User: The target is the metallophosphoesterase TT1561-like domain-containing protein from Acidilobus.

Target sequence: MKPLRSWEPFKDRAVAVTGNVDDISVRRYLQSLGVLIDGRVRELGGLRLGGVGGIDHAGDVMALRSDLSKAGRLDVLVTHHPPKGVLDRTFMGVRVGLKSIRELSLMAKPRVHLFGHVHESPGHQAYEGIVAVNPGPLRDGRYALIELTETDVKVSLRSLA

Starting minibinder: MKIRLVVGEVPPGFDPEAILKKAKEKGVSLAESSFFEFLEAMDKIGVWDELPKDSDFTIVNVSREEN

Predicted structure:
Amino acid sequence: MKPLRSWEPFKDRAVAVTGNVDDISVRRYLQSLGVLIDGRVRELGGLRLGGVGGIDHAGDVMALRSDLSKAGRLDVLVTHHPPKGVLDRTFMGVRVGLKSIRELSLMAKPRVHLFGHVHESPGHQAYEGIVAVNPGPLRDGRYALIELTETDVKVSLRSLA
Amino acid sequence: MKIRLVVGEVPPGFDPEAILKKAKEKGVSLAESSFFEFLEAMDKIGVWDELPKDSDFTIVNVSREEN
Repeated sequence: MKPLRSWEPFKDRAVAVTGNVDDISVRRYLQSLGVLIDGRVRELGGLRLGGVGGIDHAGDVMALRSDLSKAGRLDVLVTHHPPKGVLDRTFMGVRVGLKSIRELSLMAKPRVHLFGHVHESPGHQAYEGIVAVNPGPLRDGRYALIELTETDVKVSLRSLA
Repeated sequence: MKIRLVVGEVPPGFDPEAILKKAKEKGVSLAESSFFEFLEAMDKIGVWDELPKDSDFTIVNVSREEN
């Protein structure tokens, strides 16, 4: 009798994008760890992931748009800034998401769009067939767990405390 | 096949040991697997070794169930 299939976590692998207050030393650090995807598409765990960092989001958008025109779509888009109009409202009520990020997401058509920046708007919602997630900051014990199957996306927003 | 993403935003001044200490003091179970697994996975990669003091990045850990 063959053993039942068990969970085998993918090797401790990660991808990261810089934030808007990060400088080049942070980008170099993340690159040295092999996790940086600012302006790049990477395949990991059977997913195509693309990233837009905060240091040069315009350049990263351009690089991804060029790649996507040749190679199709993403499974996961990770950006520092939110797309305009999606989990992007500050406490003052101002929307600070970027139109360029929204337009990129509509071109890439990912199943999941992960972003941060607006710490007062953790949450998840669907937009244009995309599951958007803002996990909130780890400083507050906030993170998100996302489970993907071929047909479903399940989001759990978590708070340690 | 099921894939798991654990995503967090690492703000300036983040200290993983301080967060874990606070959780333990509040009686949060150390068997809470996803958060502790996430921090441990990042530790194995080296994310916390020389973390810049004013960093502000988003990191995603990818895990996969195979059938």

Model: All structures and binding changes here are computed predictions, not measurements.

User: The binder's Ile59, in its second strand, rests against target Ala14 and Ala16. How should the I59L variant rank against the starting reference?

Model: Above it in predicted binding, so I59L is carried forward as the reference. Leu59 only grazes target Ala14, Val15 and Ala16, which hardly explains the gain. Adjustments elsewhere may contribute, including a new salt bridge from binder Lys2 to target Glu147.

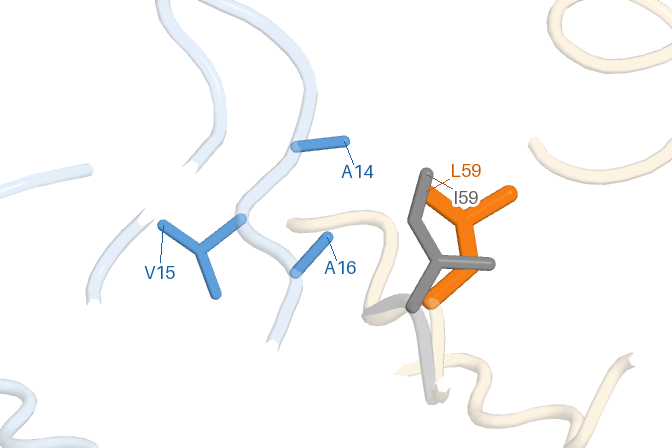
I59L, with the old side chain gray, the new one orange, and target Ala14, Val15 and Ala16 blue. Each close-up shows one of several predicted models, with close polar atoms joined by dashes; the discussion ignores those that don't recur across predictions.

User: Binder loop residue Ser55 brushes target Asp22 and Val26. Is the binder improved by S55E?

Model: It appears not; predicted binding worsens sharply. In a shifted pose, Glu55 hydrogen-bonds to target His119, touches Pro137 and pairs with Arg139. Binder Pro11 loses that same patch, so the new interactions probably come at the expense of better ones.

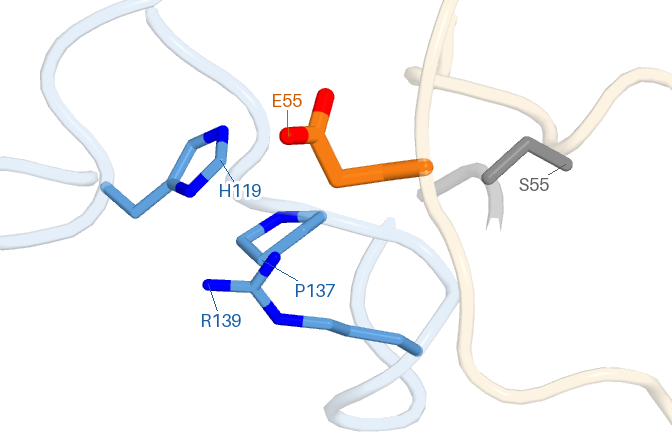
S55E near target His119, Pro137 and Arg139, with the old binder laid onto the new pose.

User: Leu39, in the binder's second helix, lightly touches target Leu138. Does L39P leave binding intact?

Model: No, it is predicted to impair binding. Pro39 has no lasting target contact, and binder Phe38 loses target Arg13 and Ala14. Proline lacks the backbone hydrogen-bond donor a helix needs, so it probably distorts this one.

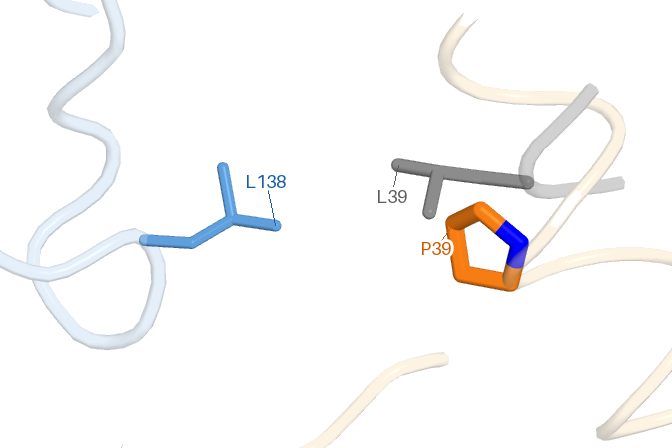
L39P beside target Leu138.

User: In that helix, Glu32 hydrogen-bonds to target Tyr143 and forms a salt bridge with Arg158. Does binding go down after E32R?

Model: Yes, modelled binding falls steeply. Arg32 finds no stable partner on the target. Reversing the charge removes the salt bridge and probably creates repulsion with target Arg158.

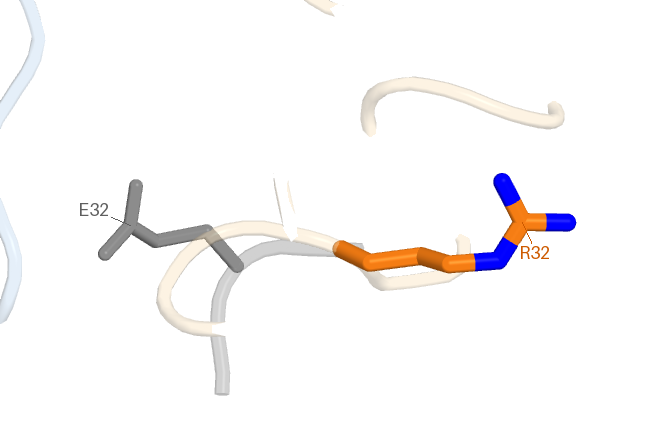
E32R, with the old binder laid onto the new pose and no target residue close enough to draw.

User: Binder Lys2 pairs with target Glu147, binder Val28 grazes target Tyr143 and Leu160, and binder Phe35 meets target Leu138. Is K2R+V28M+F35W expected to increase affinity?

Model: No; a large decrease is expected. Arg2 loses the salt bridge, Met28 has no steady contact, and Trp35 lies against target Trp7 and Phe10 in an altered pose. The larger ring may not fit the old site, but no mutation is isolated.

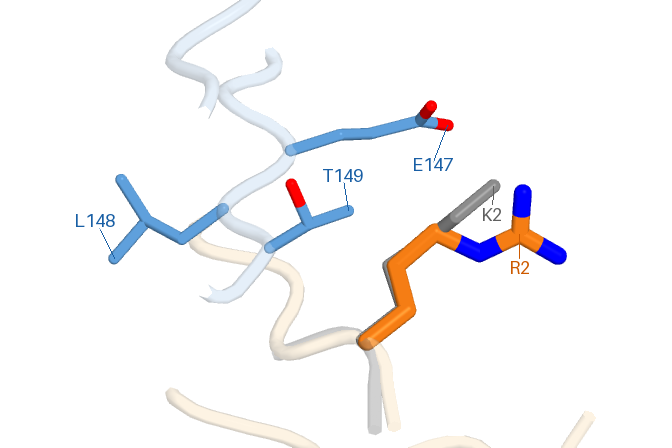
K2R near target Glu147, Leu148 and Thr149.

User: On the binder's second helix, Phe36 contacts target Tyr143 and Leu160, while Phe38 covers target Phe10, Arg13 and Ala14. Second-strand Arg64 meets target Gly45. Where does F36R+F38D+R64Y rank?

Model: Far below the reference in predicted binding. The pose changes, Arg36 retains only target Tyr143, Asp38 just brushes target Arg13, and Tyr64 disengages. Putting charges on hydrophobic patches is a likely cost.

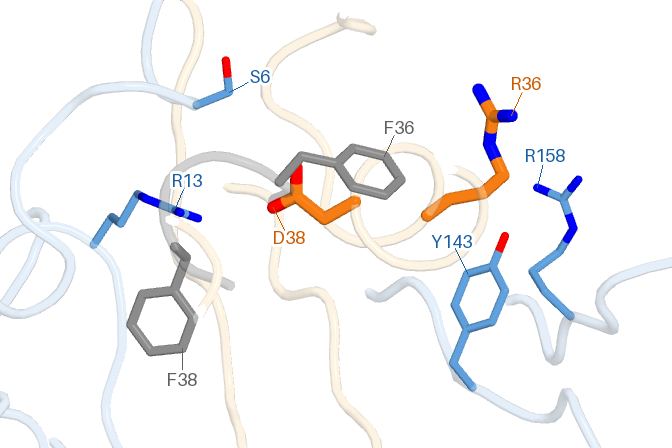
F36R+F38D near target Arg13, Tyr143 and Arg158, with the old binder laid onto the new pose.

User: In the binder's second strand, Leu59 grazes target Ala14 through Ala16, and Arg64 meets target Gly45. Between them, Val60 pairs its backbone with target Val15 and nestles against Val78 and Leu114. Does L59F+V60W+R64H improve the binder?

Model: It appears not; computed binding is much worse. Phe59 and Trp60 only skim the target strand, His64 loses contact, and the pose moves. The backbone pairing with target Val15 disappears, perhaps because tryptophan overfills valine's space.

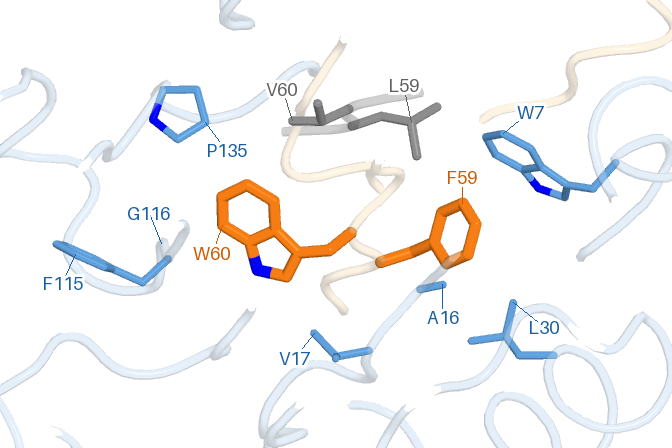
L59F+V60W near target Ala16, Val17 and Leu30, with the old binder laid onto the new pose.

User: Phe57, in the same strand, leans on target Leu30. Does binding survive F57L intact?

Model: No, it is predicted to suffer badly. Leu57 still reaches Leu30, but the binder repositions and its Pro11 leaves target His119, Pro137 and Arg139. The broad aromatic ring may hold the pose in a way leucine cannot.

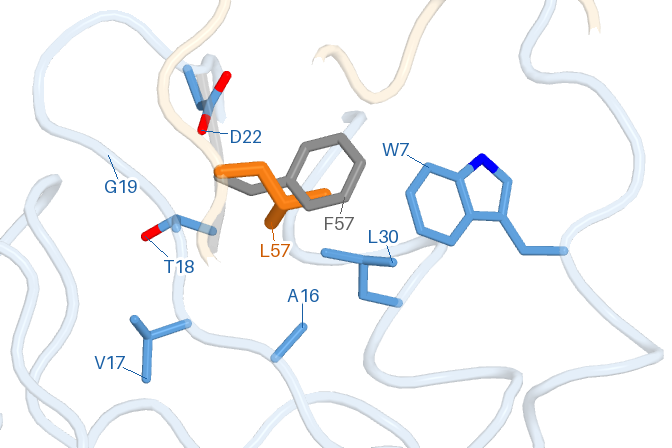
F57L near target Ala16, Thr18 and Leu30.

User: Binder Lys22 touches target Leu160, and binder Phe57 touches target Leu30. Binder Asp56 contacts target Val21 and bonds through its backbone to Gly19 and Asp22. Does binding drop with K22S+D56A+F57M?

Model: Yes, it drops in the prediction. Ser22 and Met57 keep those partners, and Ala56 keeps the backbone bonds but loses target Val21. Removing the ring at position 57 may again matter, though the effects cannot be separated.

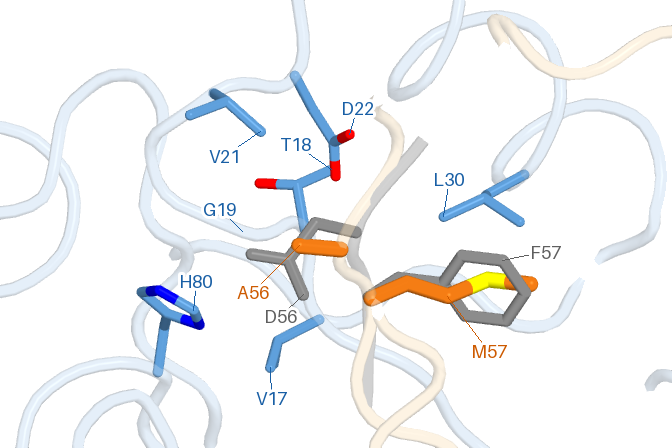
D56A+F57M near target Gly19, Val21, Asp22 and Leu30.

User: Ile19, in the binder's first helix, contacts target Leu138. Binder Phe36 meets target Tyr143 and Leu160, and binder Asp56 meets target Val21. Should I19V+F36Y+D56L raise affinity?

Model: No; a decrease is expected. Tyr36 preserves its contacts, but Val19 loses target Leu138, and Leu56 keeps only its backbone bonds. Looser packing is a plausible cause.

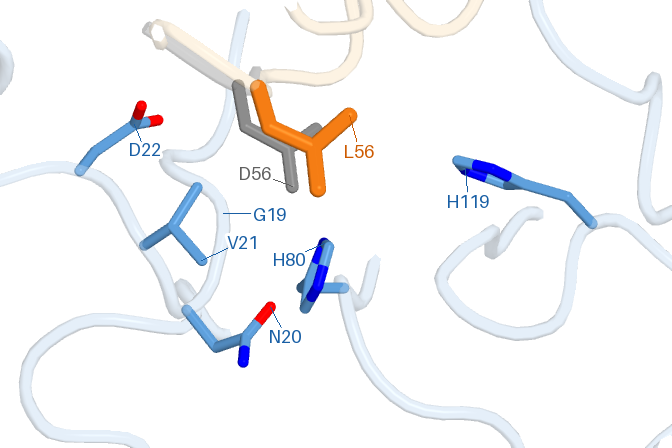
D56L near target Gly19, Val21 and Asp22.

User: Starting from those same residues and contacts, how does I19R+F36H+D56K rank?

Model: Far below the reference, as modelled. Lys56 preserves aspartate's contacts, but His36 disengages and Arg19 only skims the target around Leu138 and Leu160. These leucines probably favor nonpolar partners at binder positions 19 and 36.

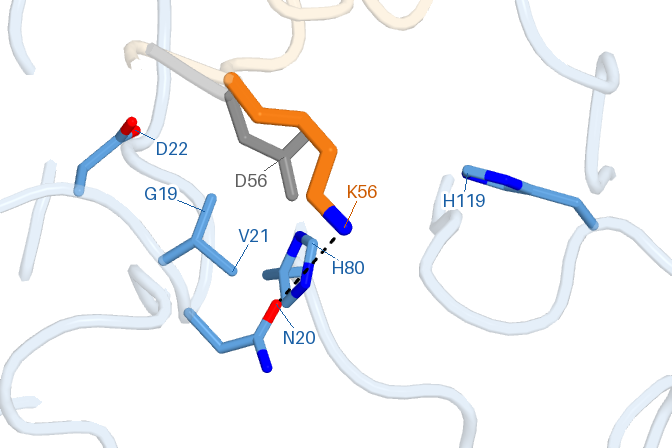
D56K near target Gly19, Val21 and Asp22.

User: Binder Phe38 sits against target Phe10, Arg13 and Ala14. Is F38Y an improvement?

Model: It appears not; predicted binding weakens greatly. Tyr38 holds only target Phe10, which binder Ile45 now loses. The sole addition is a hydroxyl, suggesting that the site has no room or no polar partner for it.

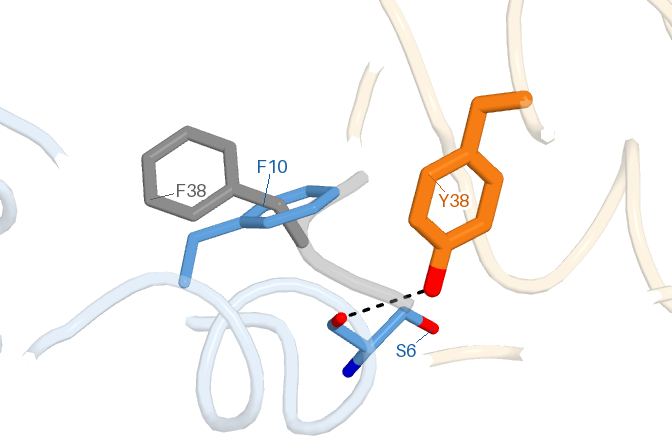
F38Y near target Ser6 and Phe10, with the old binder laid onto the new pose.

User: In the binder's first strand, Ile3 touches target Leu47 and pairs with the Leu148 backbone, while Arg4 touches target Leu145. Second-helix Met42 meets target Phe10. Does I3M+R4T+M42K preserve binding?

Model: No, modelled binding is impaired. Met3 keeps its partners and adds target Gly45, but Thr4 loses target Leu145, and Lys42 moves from target Phe10 to Trp7. Poorer hydrophobic cover of Phe10 may contribute.

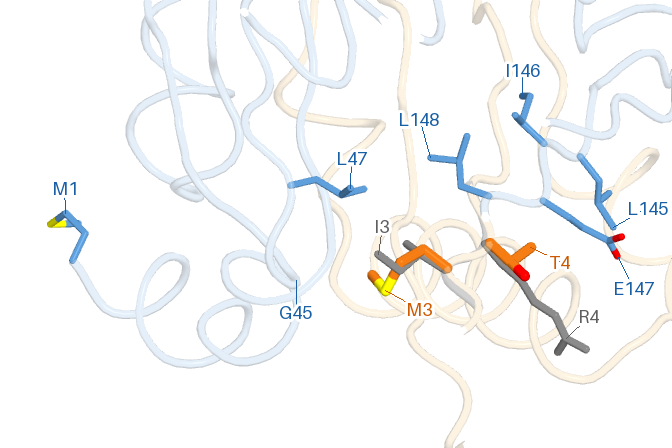
I3M+R4T near target Gly45, Leu47, Leu145 and Leu148.

User: Binder loop residue Phe14 lies against target Leu138. Does binding go down after F14Q?

Model: Yes, it is predicted to fall. Gln14 merely brushes target Arg139, and binder Pro11 loses target His119 and Pro137. The ring probably helps seat this loop.

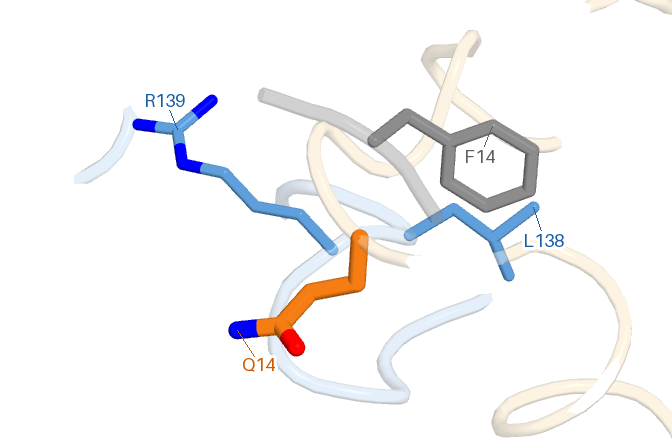
F14Q beside target Leu138 and Arg139.

User: Binder Arg4 touches target Leu145, binder Leu5 fits among target Val76, Ile146 and Leu148, and binder Pro11 meets target His119, Pro137 and Arg139. Is R4N+L5I+P11F expected to increase affinity?

Model: Yes, an increase is expected, and this becomes the reference. Asn4 only grazes the target, Ile5 exchanges target Val76 for Leu47 while keeping its backbone pairing, and Phe11 lies against target His119 and Arg139. Isoleucine's preference for strands may help, but this variant cannot assign credit.

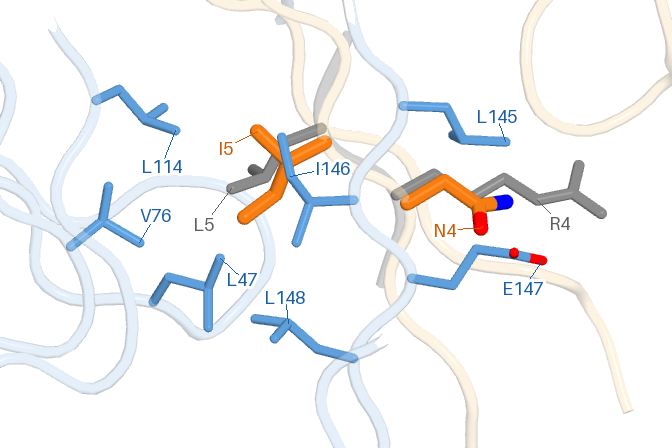
R4N+L5I near target Leu47, Val76, Leu145 and Ile146.

User: In this reference, binder Phe14 still contacts target Leu138. How does F14Q rank now?

Model: Level with the reference in predicted binding. Gln14 settles against target Arg139, while binder Ile19 picks up target Leu138 and Arg139. That compensation, or binder Phe11 nearby, may make the ring dispensable in this background. The reference keeps Phe14.

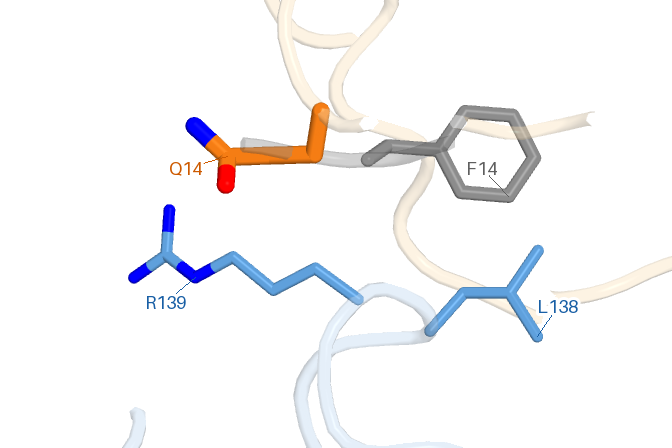
F14Q beside target Leu138 and Arg139.

User: The binder's terminal Met1 scarcely reaches target Leu148 and Thr149. Is the binder improved by M1T?

Model: It appears not; computed binding is about the same, so Met1 stays. Thr1 makes the same faint contacts, suggesting that this side chain contributes little.

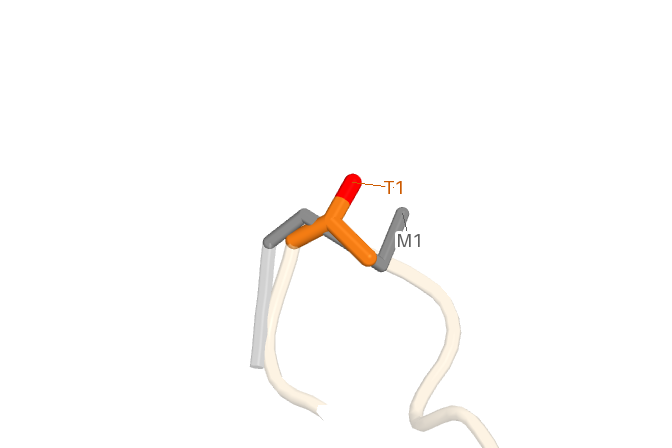
M1T, with no target residue close enough to draw.

User: Binder Phe11 contacts target His119 and Arg139. Does reverting it with F11P leave binding intact?

Model: Yes, predicted binding is essentially untouched. Pro11 covers both residues and regains target Pro137. The earlier gain therefore probably owes more to R4N, L5I or both, though Phe11 stays in the reference.

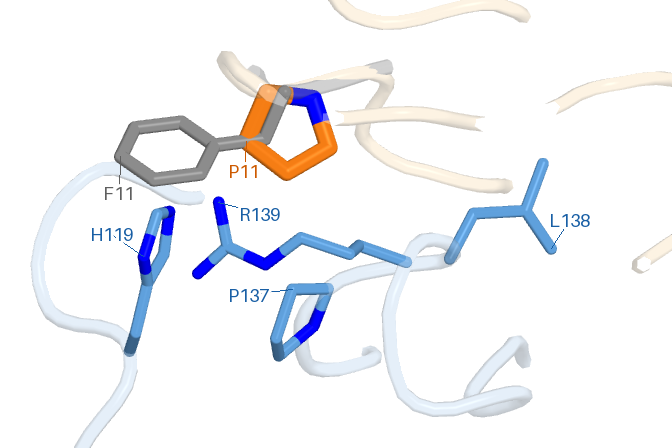
F11P near target His119, Pro137 and Arg139.

User: Binder Glu32 bonds to target Tyr143 and Arg158 and now also touches Leu145. Does binding decline with E32D?

Model: No, it is predicted to stay level, and Glu32 is retained. Asp32 loses target Leu145 but keeps the hydrogen bond and salt bridge. Together with E32R, this suggests that negative charge matters more than length.

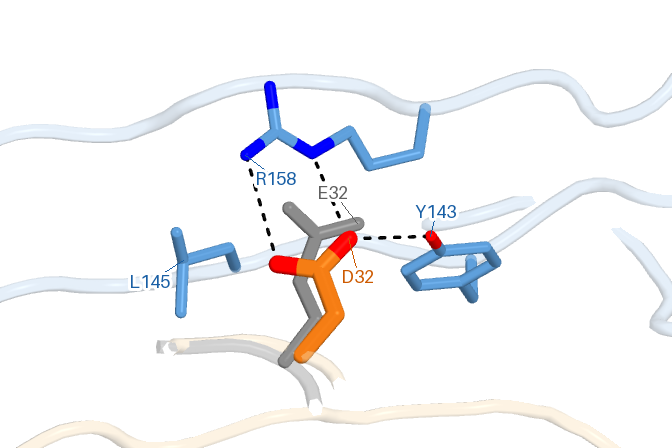
E32D near target Tyr143, Leu145 and Arg158.

User: Which design is best overall?

Model: The one carrying R4N+L5I+P11F+I59L. It is predicted to bind far better than the start, with a confidently modelled interface.

Final sequence: MKINIVVGEVFPGFDPEAILKKAKEKGVSLAESSFFEFLEAMDKIGVWDELPKDSDFTLVNVSREEN

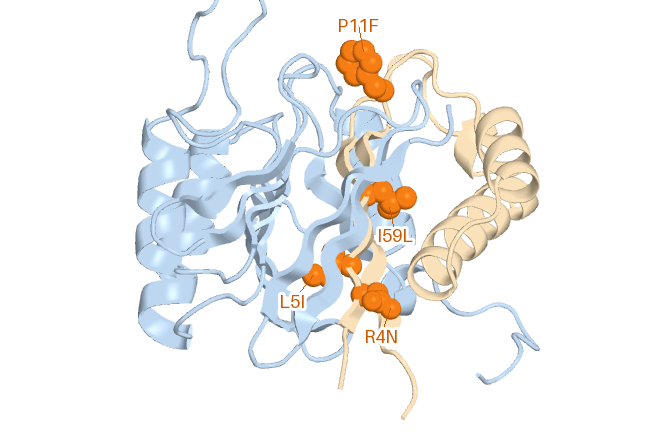
The final complex, with the target pale blue, the binder pale orange and the side chains that differ from the start as orange spheres.

User: What does this target want from a binder?

Model: The predictions favor two binder strands paired with the target's backbone, the first along Ala144 to Leu148 and the second along Arg13 to Val17. These carry medium-sized hydrophobic side chains at binder positions 3, 5, 7, 59, 60 and 62, with phenylalanine at 57 against target Leu30.

On the second helix, they favor an acidic residue at 32 for target Tyr143 and Arg158, phenylalanine at 38 for target Phe10, and probably nonpolar residues at 35, 36 and 42. Binder positions 1 and 11 tolerate the alternatives tried, while 14 depends on its surroundings.

They disfavor proline at 39, arginine at 32, tyrosine at 38, glutamate at 55 and leucine at 57. Combined mutations also suggest avoiding bulky rings at 59 and 60, and charges on the helices' hydrophobic contact faces.